Designing an antibody Fv against a DUF86 domain-containing protein from Methanomicrobiales

Target sequence: MKKDSLYLSHIYEESEFILETIDSMTRSKFLESRIIQKAVIQSLGVIGEAAKQISPDFREAHPYIDWKGMSGLRDRLIHGYFVINLSQVWEVISDDIPLLHDQLYKILKE

Starting Fv, with heavy chain (HC) and light chain (LC) each numbered sequentially: VH: EVQLVESGGGLVQPGGSLRLSCAASGFTLNNYQMHWVRQAPGKGLEWVAYIRTKRGYTSYADSVKGRFTISADTSKNTAYLQMNSLRAEDTAVYYCARGHYDSGNALDYWGQGTLVTVSS VL: DIQMTQSPSSLSASVGDRVTITCRASQSVSSYLAWYQQKPGKAPKLLIYSASYLQSGVPSRFSGSRSGTDFTLTISSLQPEDFATYYCQQFYIKRPLSTFGQGTKVEIK

The two are predicted to dock like this:
């Protein structure tokens, strides 16, 4: 339980960083911004690794969170010879990460 | 071409229930947010609810939370608003609208609206 | 909740006038701000998204800008078809609860 709280805080902090980094950014600007792409992909990696550390009991108590999707982020985003699907990265950070951030905000506020 | 067509509006007594439908064409529902926005006679726009159809995440205005339920059926390419425990202040034209994160969550297409009247 | 304060509530203007409408957010919404035009009996129409981007098919006399929590819609030269009510809307990604401004009615002088 205390270990879960630490990992949840790390996931929350990285999700907030992603949202601040892409703040008001268009998809086409993201696809042109190599520095932003690298920053976001690094944060997604941290989220994925931290999610692997969340206990089974906590996962069962919060089944509405996509634990498997989070844990598999790196594998989902890298194909072949480390080819990164930037369109899929954009979809994750602009649609999935806002949801995750709000879910964790509510949990951590309690 | 993108079209949204609302239906299911009508006259209902206070405490009653009504289900609105928003039939979408020209795009796949599961790639978009679907919103309901209402406008009471002579008043401004009030956001009601949305659903992120891909994950099923929903959010509601405080004025309707616990009474209204937004849902989507991707096989029918249709969004719904189930309205329960209706009150006189719910009287409005109800619009459905489409949003997307690529456009800053702006509502780029709207239906024509369907009138809901809650009156004795 | 994030409140949007829109001003003025109404204005009178002549064809050819420069018209400016403002919205102030009660806290940061970044650039997650849209502007809509609504004519009587019709659904709203999107004009500006992400504070400053012109929606496809919208005349270039419409523009949007942001300064902090202050947002501005400008019509550079008002046309007869621009007499309508205008709304701002925020949908900030950190707080998934959208709100509209109260509206601004633009009337012929």
């Amino acid at each position: 339980m205390k270990k879960d709280s630490l990992y949840l805080s790390h996931i929350y902090e990285e999700s907030e960083f992603i949202l601040e980094t892409i703040d008001s950014m268009t998809r086409s600007k993201f696809l042109e911004s190599r520095i932003i792409q690298k920053a976001v992909i690094q944060s997604l990696g941290v989220i994925g690794e931290a999610a692997k550390q969340i206990s089974p009991d906590f996962r069962e108590a919060h089944p509405y969170i996509d634990w498997k999707g989070m844990s598999g982020l790196r594998d989902r985003l890298i194909h072949g010879y480390f080819v990164i699907n930037l369109s899929q990265v954009w979809e994750v950070i602009s649609d999935d990460i806002p949801l995750l951030h709000d879910q964790l905000y509510k949990i951590l506020k309690e | 071409e993108v079209q949204l067509v609302e239906s299911g509006g009508g006259l209902v007594q206070p405490g009653g229930s009504l289900r609105l439908s928003c039939a979408a064409s020209g795009f796949t529902l599961n790639n978009y947010q679907m919103h309901w926005v209402r406008q009471a006679p002579g008043k401004g726009l009030e956001w009601v609810a949305y659903i992120r159809t891909k994950r099923g995440y929903t959010s509601y205005a405080d004025s309707v939370k616990g009474r209204f339920t937004i849902s989507a059926d991707t096989s029918k390419n249709t969004a719904y608003l189930q309205m329960n425990s209706l009150r006189a202040e719910d009287t409005a034209v109800y619009y459905c609208a489409r949003g997307h994160y690529d456009s800053g969550n702006a509502l780029d297409y709207w239906g024509q609206g369907t009138l809901v009247t809650v009156s004795s | 909740d994030i409140q949007m304060t829109q001003s003025p509530s109404s204005l009178s203007a002549s064809v050819g006038d420069r018209v400016t409408i403002t919205c102030r957010a009660s806290q940061s919404v970044s650039s997650y701000l849209a502007w809509y035009q609504q004519k009587p009996g019709k659904a709203p129409k999107l004009l500006i998204y992400s504070a400053s981007y012109l929606q496809s098919g919208v005349p270039s006399r419409f523009s949007g800008s942001r300064s902090g929590t202050d947002f501005t819609l400008t019509i550079s030269s008002l046309q007869p078809e621009d007499f309508a009510t205008y709304y701002c809307q925020q949908f900030y990604i950190k707080r998934p609860l959208s709100t509209f401004g109260q509206g601004t009615k633009v009337e012929i002088k």

All structures and binding effects below come from computational prediction, not from experiments.

1. The first mutation is HC Y101N, in CDR-H3, where the tyrosine rests against target S94 and D95. Relative to the starting sequence, it seems to leave predicted complex formation about the same, so it is not kept. The asparagine hydrogen bonds to S94, which may make up for the lost ring packing.

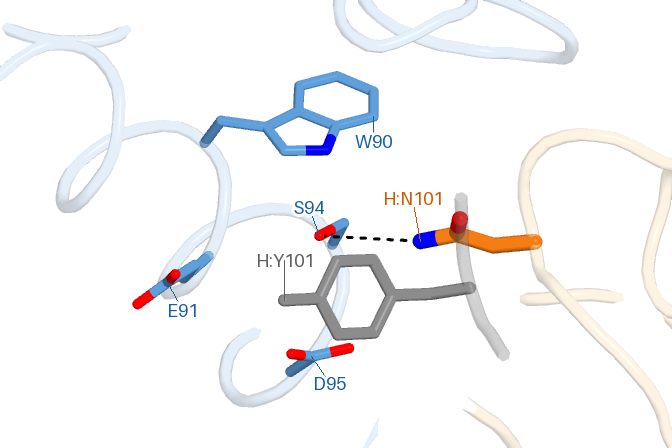
HC Y101N near target W90, E91, S94 and D95, with the old side chain in gray, the new one in orange and target residues in blue. Dashes in these pictures mark polar contacts in a single prediction; a bond that most other predictions lack is treated as absent in the text.

2. LC S30G removes a CDR-L1 serine that hydrogen bonds to target D23 and S24. This variant shows much better predicted binding and becomes the parent sequence. The glycine only grazes those two loop residues, while HC D102 gains a salt bridge to target R27. Losing hydrogen bonds can pay if they come with an awkward fit, and glycine's small size and backbone freedom may let the Fv settle more comfortably.

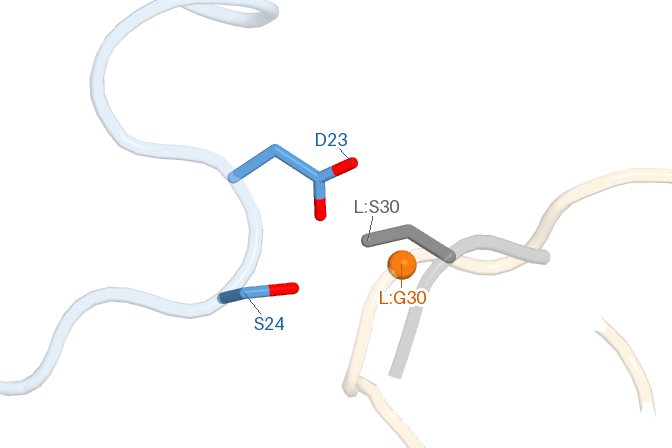
LC S30G beside target D23 and S24.

3. HC R52I replaces a CDR-H2 arginine that forms a salt bridge with target D95, hydrogen bonds to its backbone and lies against D95 and L99. Predicted binding goes down sharply, and the parent stays. The model cannot place this variant reliably, so there are no new contacts to read. Isoleucine is short and nonpolar, and probably leaves the aspartate without the partner it needs.

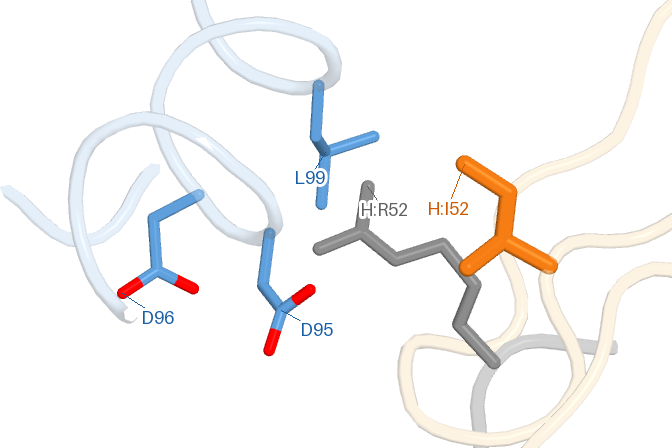
HC R52I with target D95, D96 and L99.

4. Next is HC D102Y. This CDR-H3 aspartate pairs with target R27 and hydrogen bonds to target W90. For predicted binding, the mutation is very harmful, and it is dropped. No trustworthy complex emerges. The lost charge, the added bulk or both could be responsible, and this design alone cannot separate them.

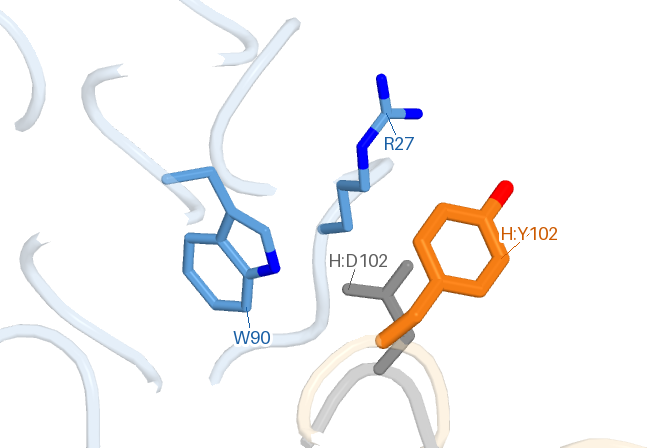
HC D102Y with target R27 and W90.

5. LC G30H + LC R95M changes the glycine that skims target D23 and S24, along with a CDR-L3 arginine that lies against target Y105. Relative to the parent sequence, the pair is predicted to disfavor complex formation strongly and is discarded. The binding geometry is uncertain. Histidine may crowd the target loop, and methionine gives up a positive charge near an acidic surface, but neither can be singled out.

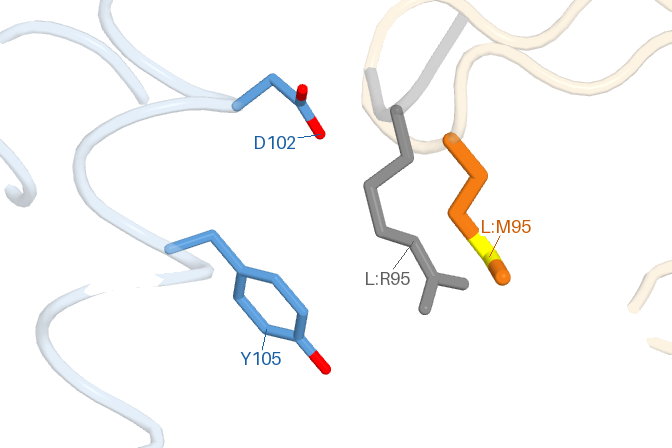
LC R95M, one of the two mutations, with target D102 and Y105.

6. LC Y53R swaps out a CDR-L2 tyrosine that sits against target T26. The variant shows poorer predicted binding, so the tyrosine stays. The arginine makes only glancing contact with S24 and T26. LC S31 and LC Y32 pick up hydrogen bonds to the target's D23/S24 loop, but HC Y101 loses its packing on target E91, and HC D102 its salt bridge to R27. A flat ring likely supports this edge of the interface better than a flexible, charged side chain.

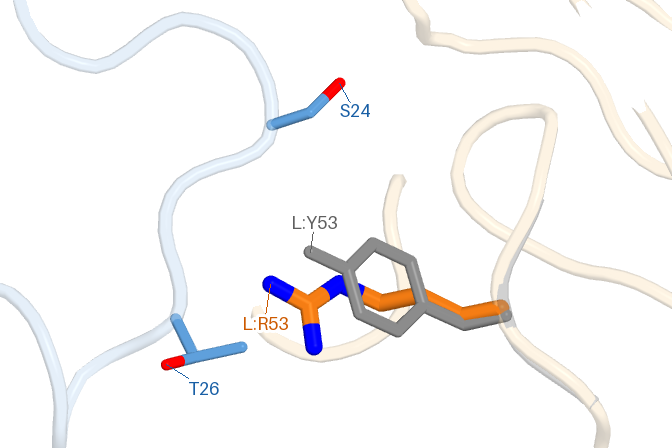
LC Y53R near target S24 and T26, with the earlier binder overlaid on the new pose.

7. HC D102A returns to the aspartate that engages target R27 and W90. Predicted binding falls steeply, and the parent is unchanged. Here too the model finds no convincing arrangement. Since small alanine fares badly just as large tyrosine does, crowding alone is an unlikely explanation. The carboxylate itself seems to matter, as a negative charge and a hydrogen bond acceptor.

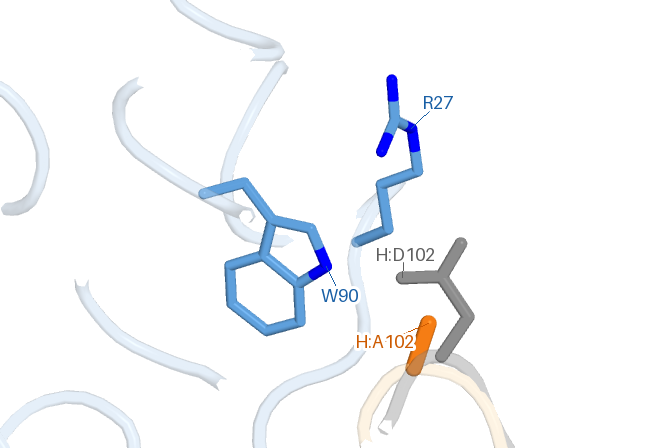
HC D102A near target R27 and W90, with the variant overlaid on the earlier design's pose.

8. HC Y57I alters a CDR-H2 tyrosine that covers target L99 and hydrogen bonds to target D102. The mutation is detrimental to modelled binding and is not carried forward. Isoleucine still touches L99, but the hydrogen bond is gone. Tyrosine probably suits this spot because it serves neighboring nonpolar and acidic residues at once, and isoleucine can do only half that job.

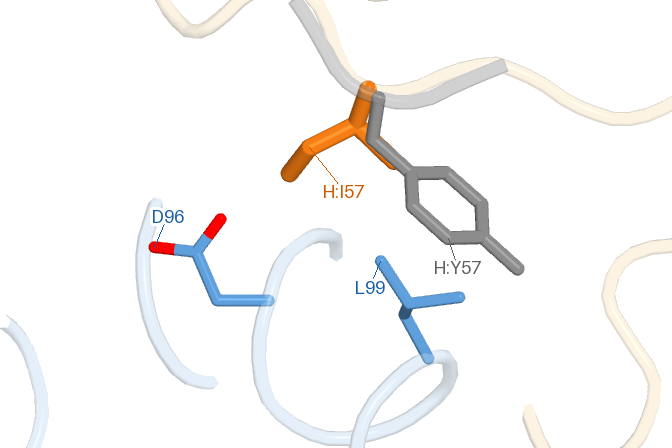
HC Y57I near target D96 and L99, with the earlier binder overlaid on the new pose.

9. LC S31N changes a CDR-L1 serine that leans on target S24. Relative to the parent sequence, it seems to favor complex formation in the model, and it becomes the new parent. The asparagine keeps that packing and hydrogen bonds to the S24 backbone, while its own backbone bonds to the backbone of D23. Loops often expose unpaired backbone groups, and the longer amide side chain appears well suited to reaching them.

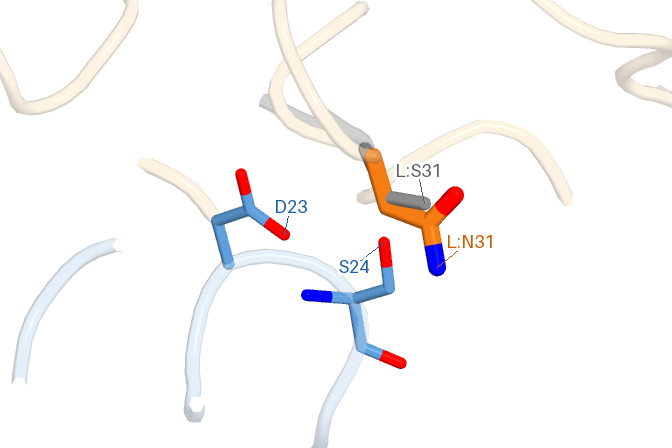
LC S31N with target D23 and S24.

10. LC I93Y replaces a CDR-L3 isoleucine nestled against target L19, D23 and P98. This variant shows far poorer predicted binding and is set aside. Its placement on the target is too uncertain to interpret. Plausibly, the small, mostly hydrophobic patch fits a compact aliphatic side chain and has no room for a long, rigid phenol.

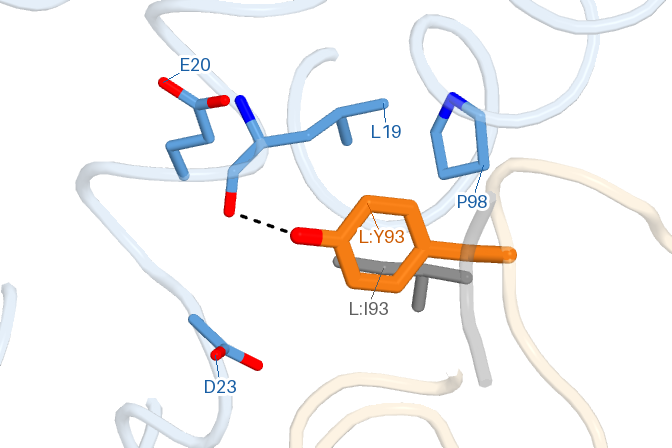
LC I93Y among target L19, E20, D23 and P98.

11. LC G30S puts serine back where glycine makes only faint contact with target D23 and S24, now with LC N31 next door. Predicted binding drops a long way, so glycine is retained. The serine's hydrogen bonds to D23 and S24 return. HC Y101 shifts from target E91 and D95 toward I22 and W90, and HC D102 loses its salt bridge to R27. Together with design 2, this suggests that serine's local bonds come at the cost of a poorer fit across the interface.

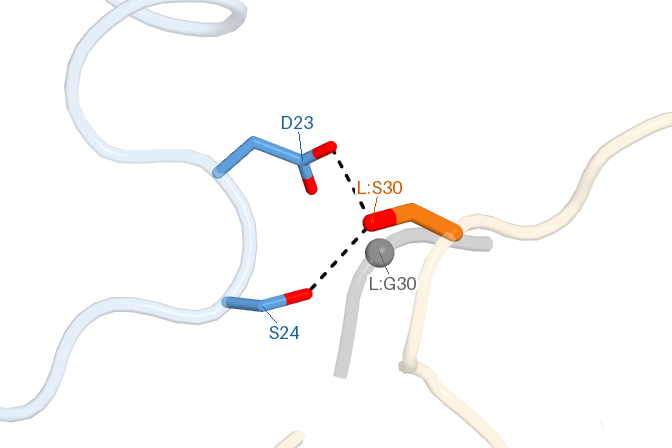
LC G30S beside target D23 and S24.

12. LC R95G removes an arginine that, in the current parent, forms a salt bridge with target D102 and lies against target Y105. For predicted binding this is very damaging, and the arginine stays. Glycine makes no lasting contact, and LC I93 also loses touch with target D23. Arginine probably contributes both charge and packing surface, and glycine may also loosen CDR-L3. This makes R95M a credible contributor in design 5, though it does not clear G30H.

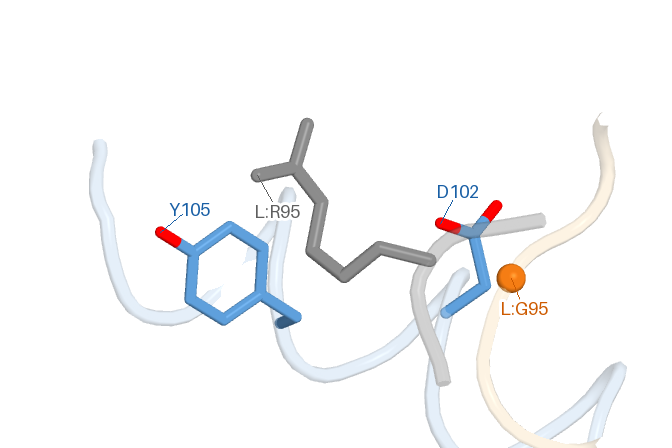
LC R95G with target D102 and Y105.

13. HC N105Y + LC P96L changes a CDR-H3 asparagine with no consistent target contact and a CDR-L3 proline that touches target D102. Relative to the parent sequence, the pair is predicted to favor complex formation, and both mutations are carried forward. HC Y105 hydrogen bonds to the backbone of target S94, and LC L96 spreads across target P98, L99 and D102. HC Y101 adds packing on W90, and LC N31 rearranges its hydrogen bonds to D23. Meanwhile, HC R52 loses its bond to the D95 backbone and HC D102 its salt bridge to R27, so neither contact appears indispensable. The tyrosine's reach and the leucine's hydrophobic coverage could each explain the gain, but neither is tested alone.

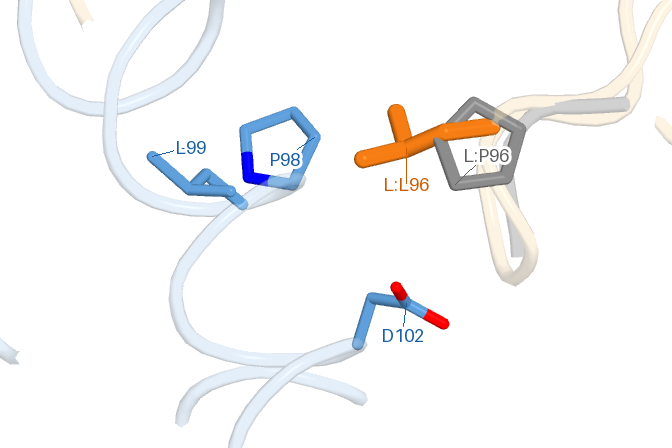
LC P96L, one of the two mutations, with target P98, L99 and D102.

14. HC Y101F removes the hydroxyl from a ring that now lies across target W90, E91, S94 and D95. The variant shows essentially unchanged predicted binding, and the parent stands. Phenylalanine touches the same residues, and HC R52 gains some packing on D95. The hydroxyl seems to add little, and the asparagine in design 1 suggests that even the ring was replaceable in the starting background.

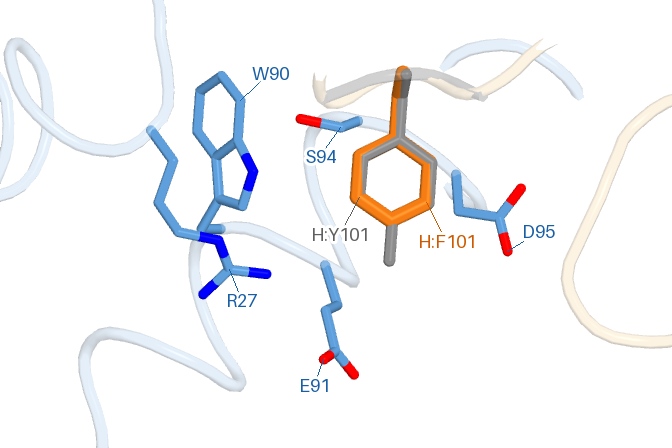
HC Y101F with target R27, W90, E91, S94 and D95.

15. HC K54R changes a CDR-H2 lysine that forms a salt bridge with target E91. Predicted binding stays about where it was, so the lysine is kept. The arginine pairs with target D95 and D96 instead, and HC R55 gains a salt bridge to target D66. With so many carboxylates nearby, the positive charge can apparently switch partners for little net gain or loss.

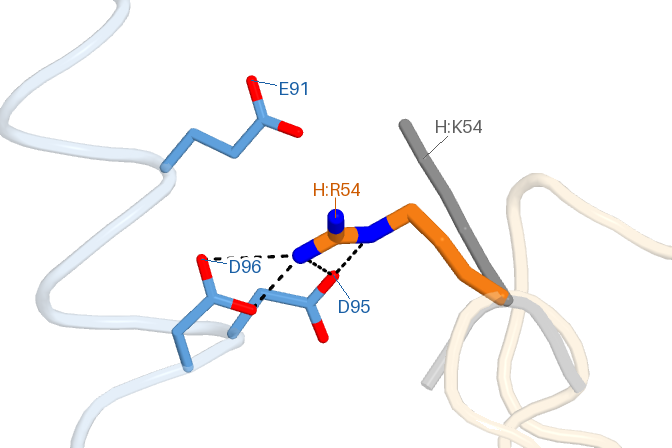
HC K54R with target E91, D95 and D96.

The best design overall is design 13, which carries LC S30G + LC S31N + LC P96L + HC N105Y. It is predicted to bind far better than the starting Fv, with a confidently modelled interface.

Final sequence: VH: EVQLVESGGGLVQPGGSLRLSCAASGFTLNNYQMHWVRQAPGKGLEWVAYIRTKRGYTSYADSVKGRFTISADTSKNTAYLQMNSLRAEDTAVYYCARGHYDSGYALDYWGQGTLVTVSS VL: DIQMTQSPSSLSASVGDRVTITCRASQSVGNYLAWYQQKPGKAPKLLIYSASYLQSGVPSRFSGSRSGTDFTLTISSLQPEDFATYYCQQFYIKRLLSTFGQGTKVEIK

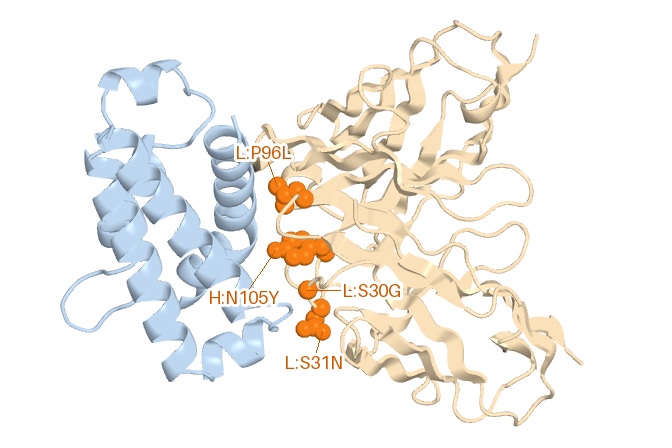
The final complex, with the target in pale blue, the binder in pale orange and the side chains that differ from the start as orange spheres.

For this target, the predictions favor positive charges facing its acidic helical surface. HC R52 on target D95 and LC R95 on target D102 and Y105 have the strongest support, since the uncharged replacements tried are very costly. HC 54 accepts lysine or arginine. HC R55 on target D96 and LC K94 on target E16 and E20 fit the same pattern, though neither is mutated here. HC D102 is the acidic exception: the models prefer aspartate beside target W90 over both alanine and tyrosine.

Around target P98 and L99, they favor aliphatic packing from LC I93 and LC L96, plus a tyrosine at HC 57 that can also hydrogen bond. The support for LC L96 is shared with HC Y105, which reaches the target's S94 backbone. Along the target loop around D23, S24 and T26, the preferred set is glycine at LC 30, asparagine at LC 31 and tyrosine at LC 53. HC 101 is comparatively forgiving.

The predictions argue against serine at LC 30, a bulky ring at LC 93, trading away the tyrosines at HC 57 and LC 53, and stripping the charge from HC 52, HC 102 or LC 95.